The target was a stress-response A/B barrel domain-containing protein from leotiomyceta.

Target sequence: MFKVSDAEDRRKILDQYKTLKQNAVKDGKPYIVTCEVGETGQDPRSKGWNIVAKTTFASKADMDYYDNECEAHKGLKVFAKPLVEDVTTVWFESIFSE

Starting antibody Fv, with each chain numbered sequentially: VH: QVQLQESGPGLVKPSETLSLTCTVSGFSLTKVLIHWVRQAPGKGLEWLGVIIVDGDTLYNTPFTSRLTISVDTSKNQFSLKLSSVTAADTAVYYCARDKELYLDHWGQGTLVTVSS VL: EIVLTQSPDFQSVTPKEKVTITCRASQSVSSYLHWYQQKPDQSPKLLIKHASTLASGIPSRFSGSGSGTDFTLTINSLEAEDAATYYCQQSLISPFTFGQGTKLEIK

A model of the two together, with the target as the first chain:
């Protein structure tokens, strides 16, 4: 989740995400299962977190690759960091994976 | 007043390392990216890479094994090192500021000649 | 890598005429396409940012249009000082890439 107060900066970040799933590869092949990104709705419970990105992987190994080795994700992070006021990251396994 | 100034030796021998410095002033380093771009004589612009103040970098693919970009925030300096140079690396080297995903200010450039 | 192809490579033009330069991207760059002017022995200078927004201090005779893959730089009523090489550049996907350049000369 991101805090980005400038509307133009939010749009730039969302545009960066539009090609992430297509461009992110592991051993030359796409590996991201789903990528969902959006601006949060107006809600005081959001506490200023105004962009949510959810990326889904087939394994924790693929998630670790995404976090540490993926060139497409590294590129997104380098260009996004100057625009982002705060970021928080969590990971989880869904209880409904059947 | 935004300023970028490249400096370094004008002549480098083949197989050695080209080493350049970009000294910057007039803006905060925390909200910008610094890019390196080169231009061979009579040729077009070639993007080399980019750095942000925490040291994270991206390099253009042909240069990943030879190029190192770094920053010294205490000196407002960005550095470029290109190893194992050949005559093909003869170019004017620019540093440029990126605040909003375009290069809004460029240094004046410094010519590096690799003698063959 | 996104390849930017400019047209024409070279054009000799008469002062006061309208000049059009195109840039085609090999895949969509949305509006993250910028134009630079480079005069002989000078650094590049930003002309147009984000496809269509004039950079600070740039004369209103310059304009840009397009989105996605097809972009145009227009100079209405060319002046002698506009003789230069013009580059498009995309900033959506690393590596950043430049067009090959379009050189304008005055007849």
């Amino acid at each position: 989740m991101f805090k980005v107060s400038d509307a133009e900066d939010r749009r730039k970040i969302l545009d960066q995400y539009k090609t992430l799933k297509q461009n992110a590869v592991k051993d030359g092949k796409p590996y991201i299962v789903t990528c969902e990104v959006g601006e949060t709705g107006q809600d005081p419970r959001s506490k200023g977190w105004n962009i949510v990105a959810k990326t889904t992987f087939a394994s924790k190994a693929d998630m670790d690759y995404y976090d540490n080795e993926c060139e497409a994700h590294k590129g997104l992070k380098v260009f996004a960091k100057p625009l982002v006021e705060d970021v928080t990251t969590v990971w989880f396994e869904s209880i409904f994976s059947e | 007043q935004v300023q970028l100034q490249e400096s370094g030796p004008g002549l480098v021998k083949p197989s050695e390392t080209l080493s350049l410095t970009c000294t910057v002033s007039g803006f905060s380093l925390t909200k910008v990216l610094i890019h390196w771009v080169r231009q061979a004589p009579g040729k077009g612009l070639e993007w080399l890479g980019v750095i942000i103040v925490d040291g994270d970098t991206l390099y253009n693919t042909p240069f990943t094994s030879r190029l190192t970009i770094s920053v010294d925030t205490s000196k407002n300096q960005f550095s470029l090192k290109l190893s194992s140079v050949t005559a093909a690396d003869t170019a004017v080297y620019y540093c440029a500021r990126d605040k909003e995903l375009y290069l809004d200010h460029w240094g004046q450039g410094t010519l590096v000649t690799v003698s063959s | 890598e996104i390849v930017l192809t400019q047209s024409p490579d070279f054009q000799s033009v008469t002062p006061k005429e309208k000049v059009t330069i195109t840039c085609r991207a090999s895949q969509s760059v949305s509006s993250y396409l910028h134009w630079y002017q480079q005069k002989p022995d000078q650094s590049p200078k930003l002309l147009i940012k984000h496809a269509s927004t004039l950079a600070s201090g740039i004369p209103s005779r310059f304009s840009g249009s397009g989105s996605g893959t097809d972009f145009t730089l227009t100079i209405n009523s060319l002046e002698a000082e506009d003789a230069a090489t013009y580059y498009c550049q995309q900033s959506l996907i690393s590596p950043f890439t430049f067009g090959q350049g379009t050189k304008l000369e005055i007849k």

All structures and binding changes described here were predicted by a computational model, not observed in an experiment.

The first variant, light-chain S30Y+Y32T, underperformed the starting design in silico. Light-chain Y32, in CDR-L1, had rested against target D15 and hydrogen-bonded to it, while light-chain S30 had no stable contact. Threonine also carries a hydroxyl but has far less reach than tyrosine. The variant could not be placed reliably on the target, and the effects of its two changes could not be separated. The starting sequence remained the working design.

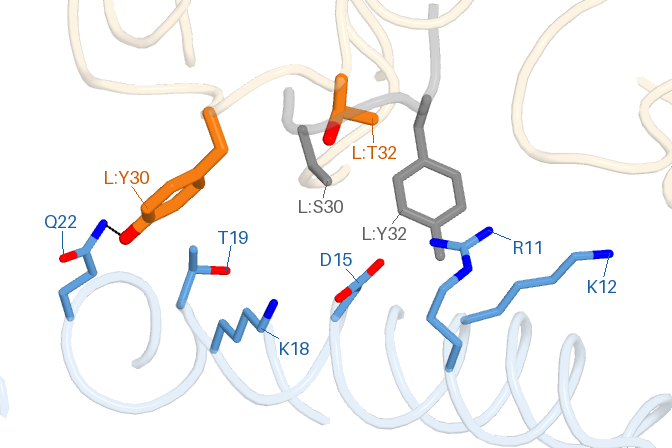
Light-chain S30Y+Y32T near target K12, D15, K18 and T19, with old side chains in gray, new ones in orange and target residues in blue. Dashes in these pictures mark polar contacts in a single prediction; only those that persist from model to model count as bonds in the text.

Light-chain Y32W was predicted to diminish binding and was not kept. Tryptophan preserved an aromatic ring, but it is bulkier and lacks the hydroxyl that tyrosine could offer to target D15. With no trustworthy model of the complex, the tentative inference was that aromatic character alone was not enough here.

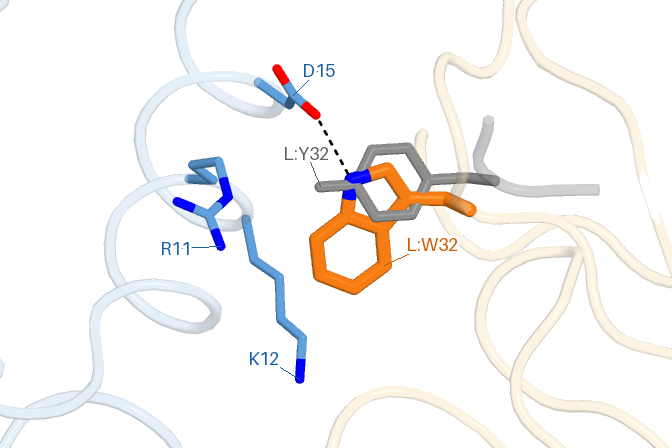
Light-chain Y32W beside target R11, K12 and D15.

With heavy-chain L58D, predicted binding was weaker. This CDR-H2 leucine had lain across target K74, G75, V78 and F79, a largely nonpolar stretch of helix. The position of the aspartate was uncertain, but a short, charged side chain would be expected to cover that surface poorly and to be costly to bury. Leucine stayed.

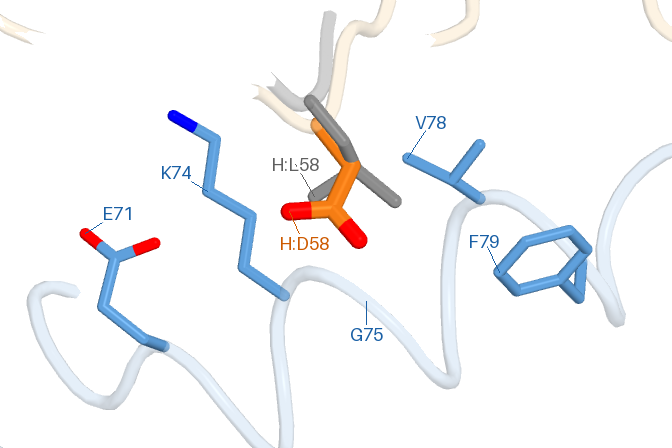
Heavy-chain L58D with target K74, G75, V78 and F79.

Light-chain I93L came out behind in the prediction and was set aside. The isoleucine, in CDR-L3, had leaned on target T19. Leucine has the same size and similar hydrophobicity, differing in where it branches. No dependable structure emerged for the variant, so the contacts did not explain the loss.

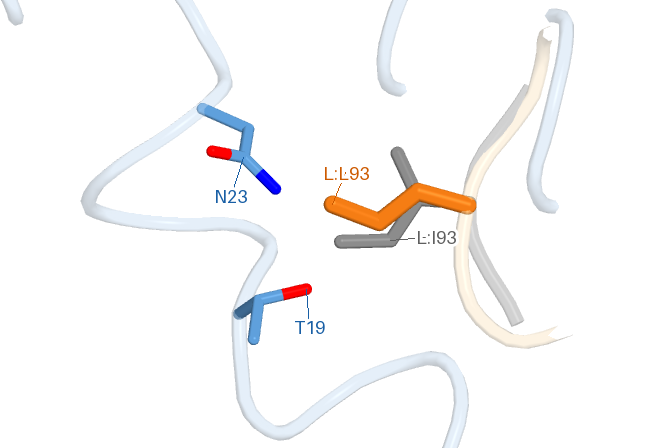
Light-chain I93L near target T19 and N23.

For light-chain Y32I, predicted binding was reduced, and tyrosine was retained. Isoleucine offered hydrophobic bulk without a flat ring or a side-chain hydrogen bond to target D15. Its placement could not be settled, but together with the tryptophan result it suggested that this site favored tyrosine's combination of shape and polar tip.

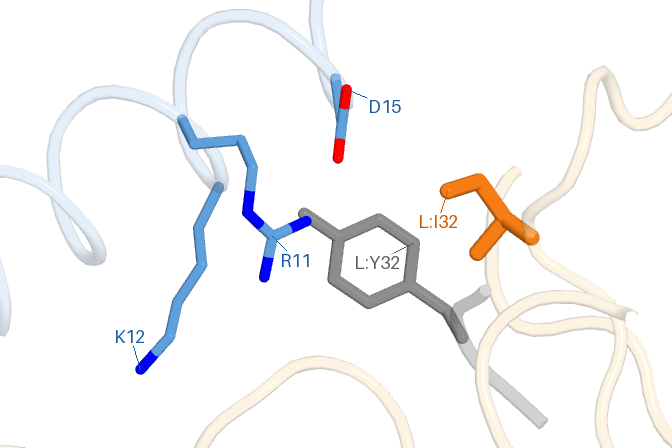
Light-chain Y32I alongside target R11, K12 and D15.

Light-chain S30L was predicted to boost binding greatly. Where the serine had made no lasting contact, the leucine settled against target D15, which light-chain Y32 and L92 also touched. Even a charged residue has nonpolar carbons near its backbone, and the longer side chain probably helped by extending the close packing around this part of the helix. This variant became the working design.

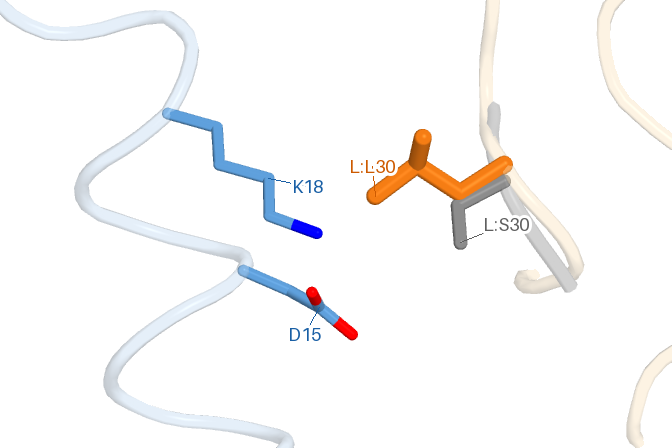
Light-chain S30L next to target D15 and K18.

Heavy-chain E100K left predicted binding essentially unchanged. The glutamate, in CDR-H3, had formed a salt bridge with target K12 while sitting close to the like-charged target D9. Lysine paired with D9 instead and made a backbone hydrogen bond with K12. Because the target presented opposite charges side by side, reversing the binder's charge seemed to trade one partner for the other. The working design kept its glutamate.

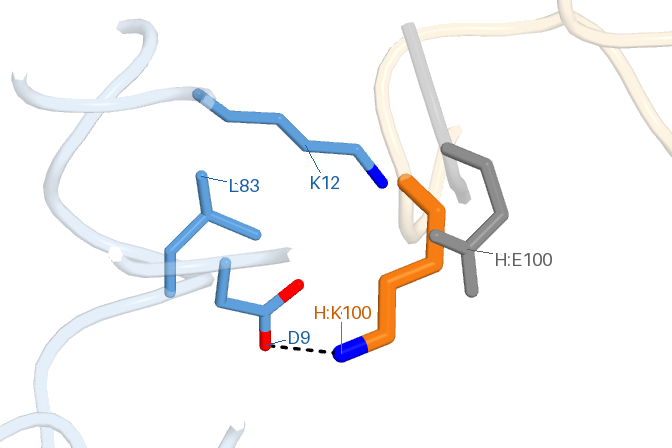
Heavy-chain E100K with target D9, K12 and L83.

Heavy-chain L101F + light-chain I93Y outperformed the working design in silico, and both changes were carried forward. In CDR-H3, the leucine had touched target K12 and F79; the larger phenylalanine kept those contacts and also reached target Q16 and L83. In CDR-L3, the tyrosine held on to target T19 and added a hydrogen bond to target Q22. Elsewhere, heavy-chain H35 met target F79 and light-chain L92 met target T19. Fuller packing across the target's helices was a plausible cause, although neither change was tested alone.

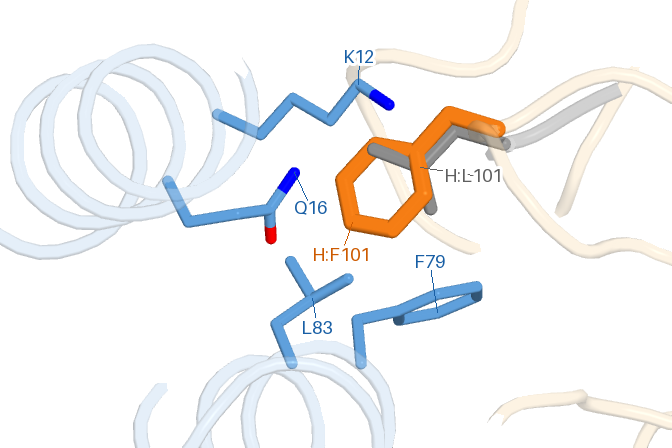
Heavy-chain L101F among target K12, Q16, F79 and L83.

With light-chain F96W, predicted binding was stronger, and the change joined the working design. Both the old and the new CDR-L3 ring lay against target F79, so the gain came without a new partner. The broader indole of tryptophan may have covered that aromatic side chain more completely.

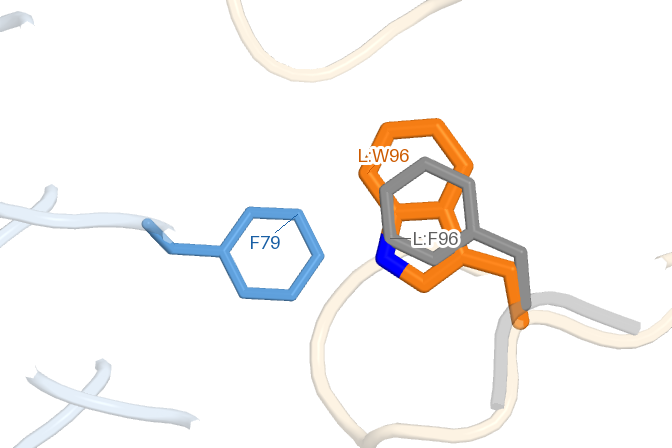
Light-chain F96W beside target F79.

Heavy-chain T57D+E100D came out behind in the prediction and was not adopted. Heavy-chain D57 kept the backbone hydrogen bond to target K74 and added a salt bridge to it. Heavy-chain D100 still paired with target K12, now also pressing against it, and remained near target D9. However, heavy-chain D54 and D56 lost their salt bridges to target K81, and heavy-chain L58 came away from target V78. These losses may have outweighed the gains, which also included a backbone hydrogen bond between heavy-chain D54 and target K81, and contacts from heavy-chain K31 to target P82 and V84.

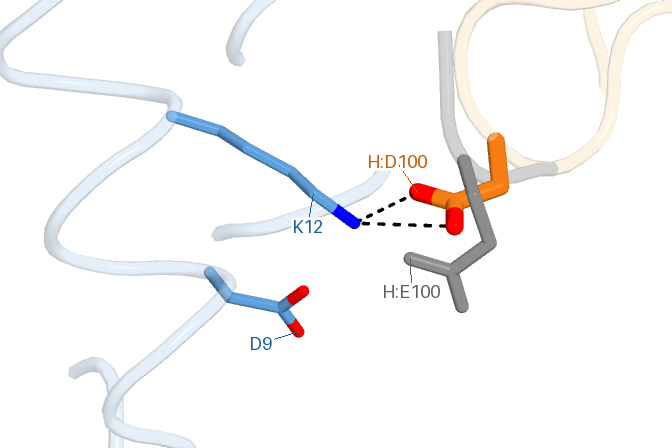
Heavy-chain E100D near target D9 and K12.

Heavy-chain T30N+I52L was predicted to diminish binding, so neither change was kept. The CDR-H1 threonine had only grazed target P82, and asparagine found no consistent partner. In CDR-H2, leucine touched target V78, K81 and P82 just as isoleucine had, but heavy-chain L33 lost its contact with V78. A subtle disturbance of the hydrophobic packing was possible, though it could not be assigned to either change.

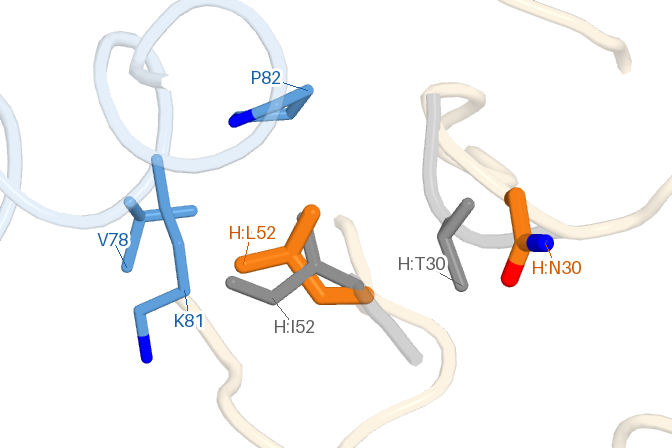
Heavy-chain T30N+I52L with target V78, K81 and P82.

Heavy-chain K31M underperformed in silico, and lysine stayed. Both side chains merely brushed target P82 from CDR-H1. The change removed a positive charge at the edge of the interface, but the contacts gave no clear reason for the result.

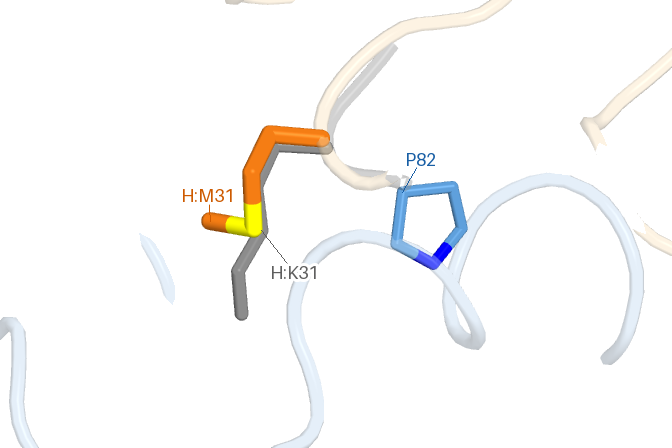
Heavy-chain K31M next to target P82.

Heavy-chain T57Y came out about level with the working design in the prediction. The backbone hydrogen bond to target K74 gave way to tyrosine packing against that lysine. Meanwhile, heavy-chain V50 gained contact with target F79, and heavy-chain L58 lost target V78 and F79. The gains and losses apparently offset each other, and the change was not carried forward.

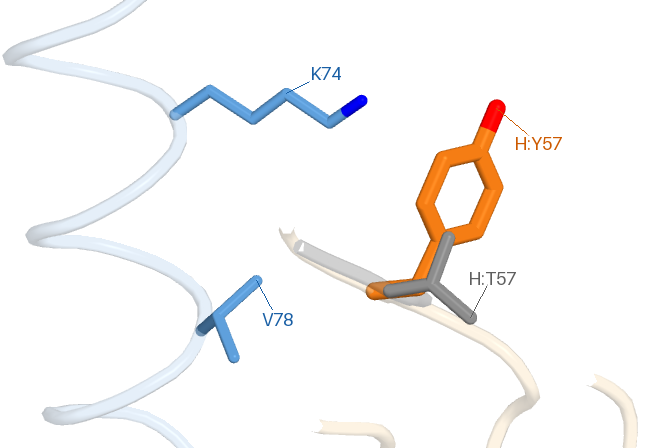
Heavy-chain T57Y alongside target K74 and V78.

With light-chain Y32A, predicted binding was much weaker. In the working design, the tyrosine had lain against target K12 and D15 and hydrogen-bonded to D15, whereas alanine made no sustained contact. Light-chain L30 and L92 also lost their hold on D15, and heavy-chain I52 parted from target V78. A new salt bridge between heavy-chain K31 and target D9 did not compensate. The tyrosine, which was kept, thus appeared to support its neighbors' contacts as well as making its own.

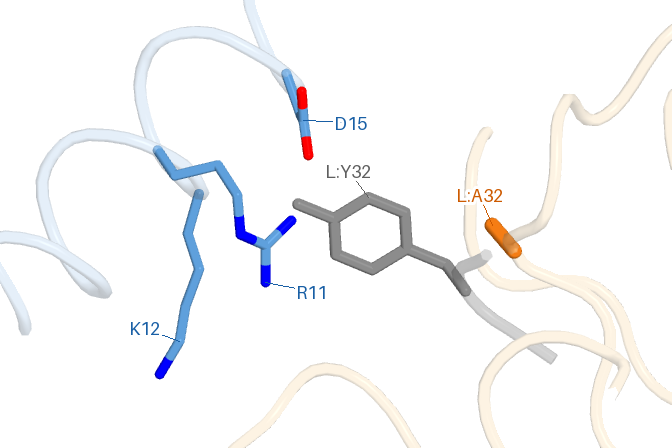
Light-chain Y32A near target R11, K12 and D15.

After light-chain Y93S, predicted binding was about the same, and the working design stayed as it was. The tyrosine had rested on target T19, though its earlier hydrogen bond to target Q22 was no longer present in the working design's model. Serine only skimmed target N23. Losing the ring at so little cost suggested that, in this background, it contributed little.

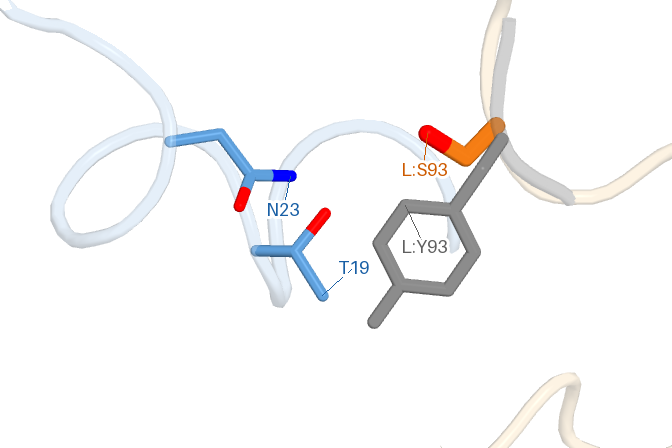
Light-chain Y93S with target T19 and N23.

Heavy-chain V32L+F101Q fell far behind in the prediction and was dropped. Glutamine made only glancing contact with target K12 and Q16, giving up the phenylalanine's packing against target F79 and L83. In CDR-H1, leucine lost the valine's faint touch on target P82. Heavy-chain L33 also separated from target V78 and F79, and heavy-chain I52 from V78, although heavy-chain K31 gained contacts with target P82 and V84. Placing a polar amide on a hydrophobic patch was a plausible contributor, but the paired changes left each one's share unknown.

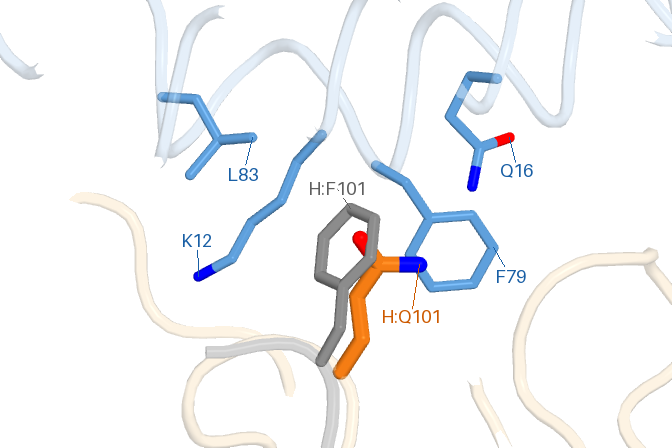
Heavy-chain F101Q among target K12, Q16, F79 and L83.

Light-chain Y32S was predicted to diminish binding sharply and was not kept. No reliable arrangement of the complex was obtained. Serine retained a hydroxyl, but it was presumably too short to reproduce the tyrosine's hydrogen bond to target D15 or its packing against target K12 and D15.

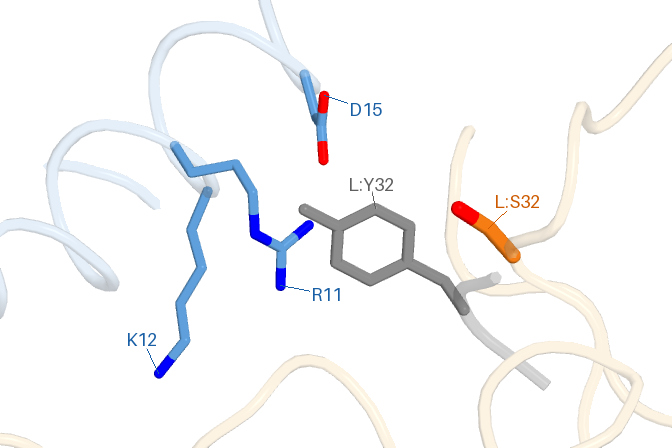
Light-chain Y32S beside target R11, K12 and D15.

The best design overall carried heavy-chain L101F and light-chain S30L+I93Y+F96W. Its predicted binding was far stronger than that of the starting design, and its interface was modelled with moderate confidence.

Final sequence: VH: QVQLQESGPGLVKPSETLSLTCTVSGFSLTKVLIHWVRQAPGKGLEWLGVIIVDGDTLYNTPFTSRLTISVDTSKNQFSLKLSSVTAADTAVYYCARDKEFYLDHWGQGTLVTVSS VL: EIVLTQSPDFQSVTPKEKVTITCRASQSVLSYLHWYQQKPDQSPKLLIKHASTLASGIPSRFSGSGSGTDFTLTINSLEAEDAATYYCQQSLYSPWTFGQGTKLEIK

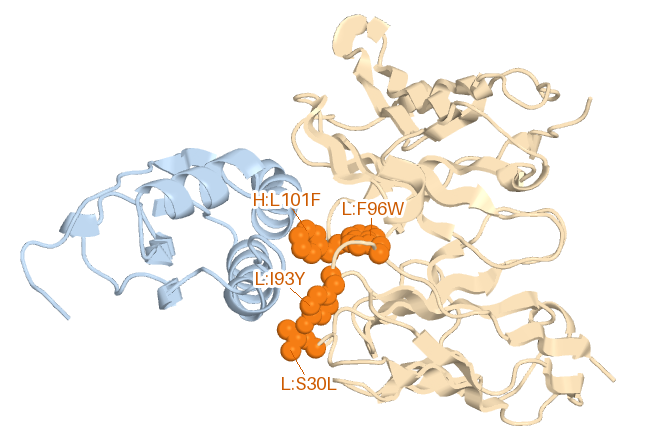
The whole final complex, with the target in pale blue, the binder in pale orange and the side chains that differ from the start as orange spheres.

The predictions favored a binder that covered the target's helical patch of V78, F79, P82 and L83 with hydrophobic side chains. Heavy-chain L33, I52 and L58 supplied aliphatic packing, while heavy-chain H35 and F101 and light-chain W96 set rings against target F79, with tryptophan preferred to phenylalanine at light-chain 96. Around target D15, they favored tyrosine at light-chain 32 and leucine over serine at light-chain 30, with light-chain L92 packed alongside. Acidic side chains at heavy-chain 54 and 56 paired with target K81.

There was more latitude at heavy-chain 100, which accepted glutamate or lysine, and at heavy-chain 57, which accepted threonine or tyrosine. Light-chain 93 tolerated serine in place of tyrosine, although leucine had fared worse than isoleucine there. The changes to avoid, according to the predictions, were replacing light-chain Y32, putting aspartate at heavy-chain 58 and putting methionine at heavy-chain 31. The heavy-chain pairs V32L+F101Q, T30N+I52L and T57D+E100D were also disfavored; each loosened the modelled packing around target V78, and the last gave up the salt bridges to target K81 as well.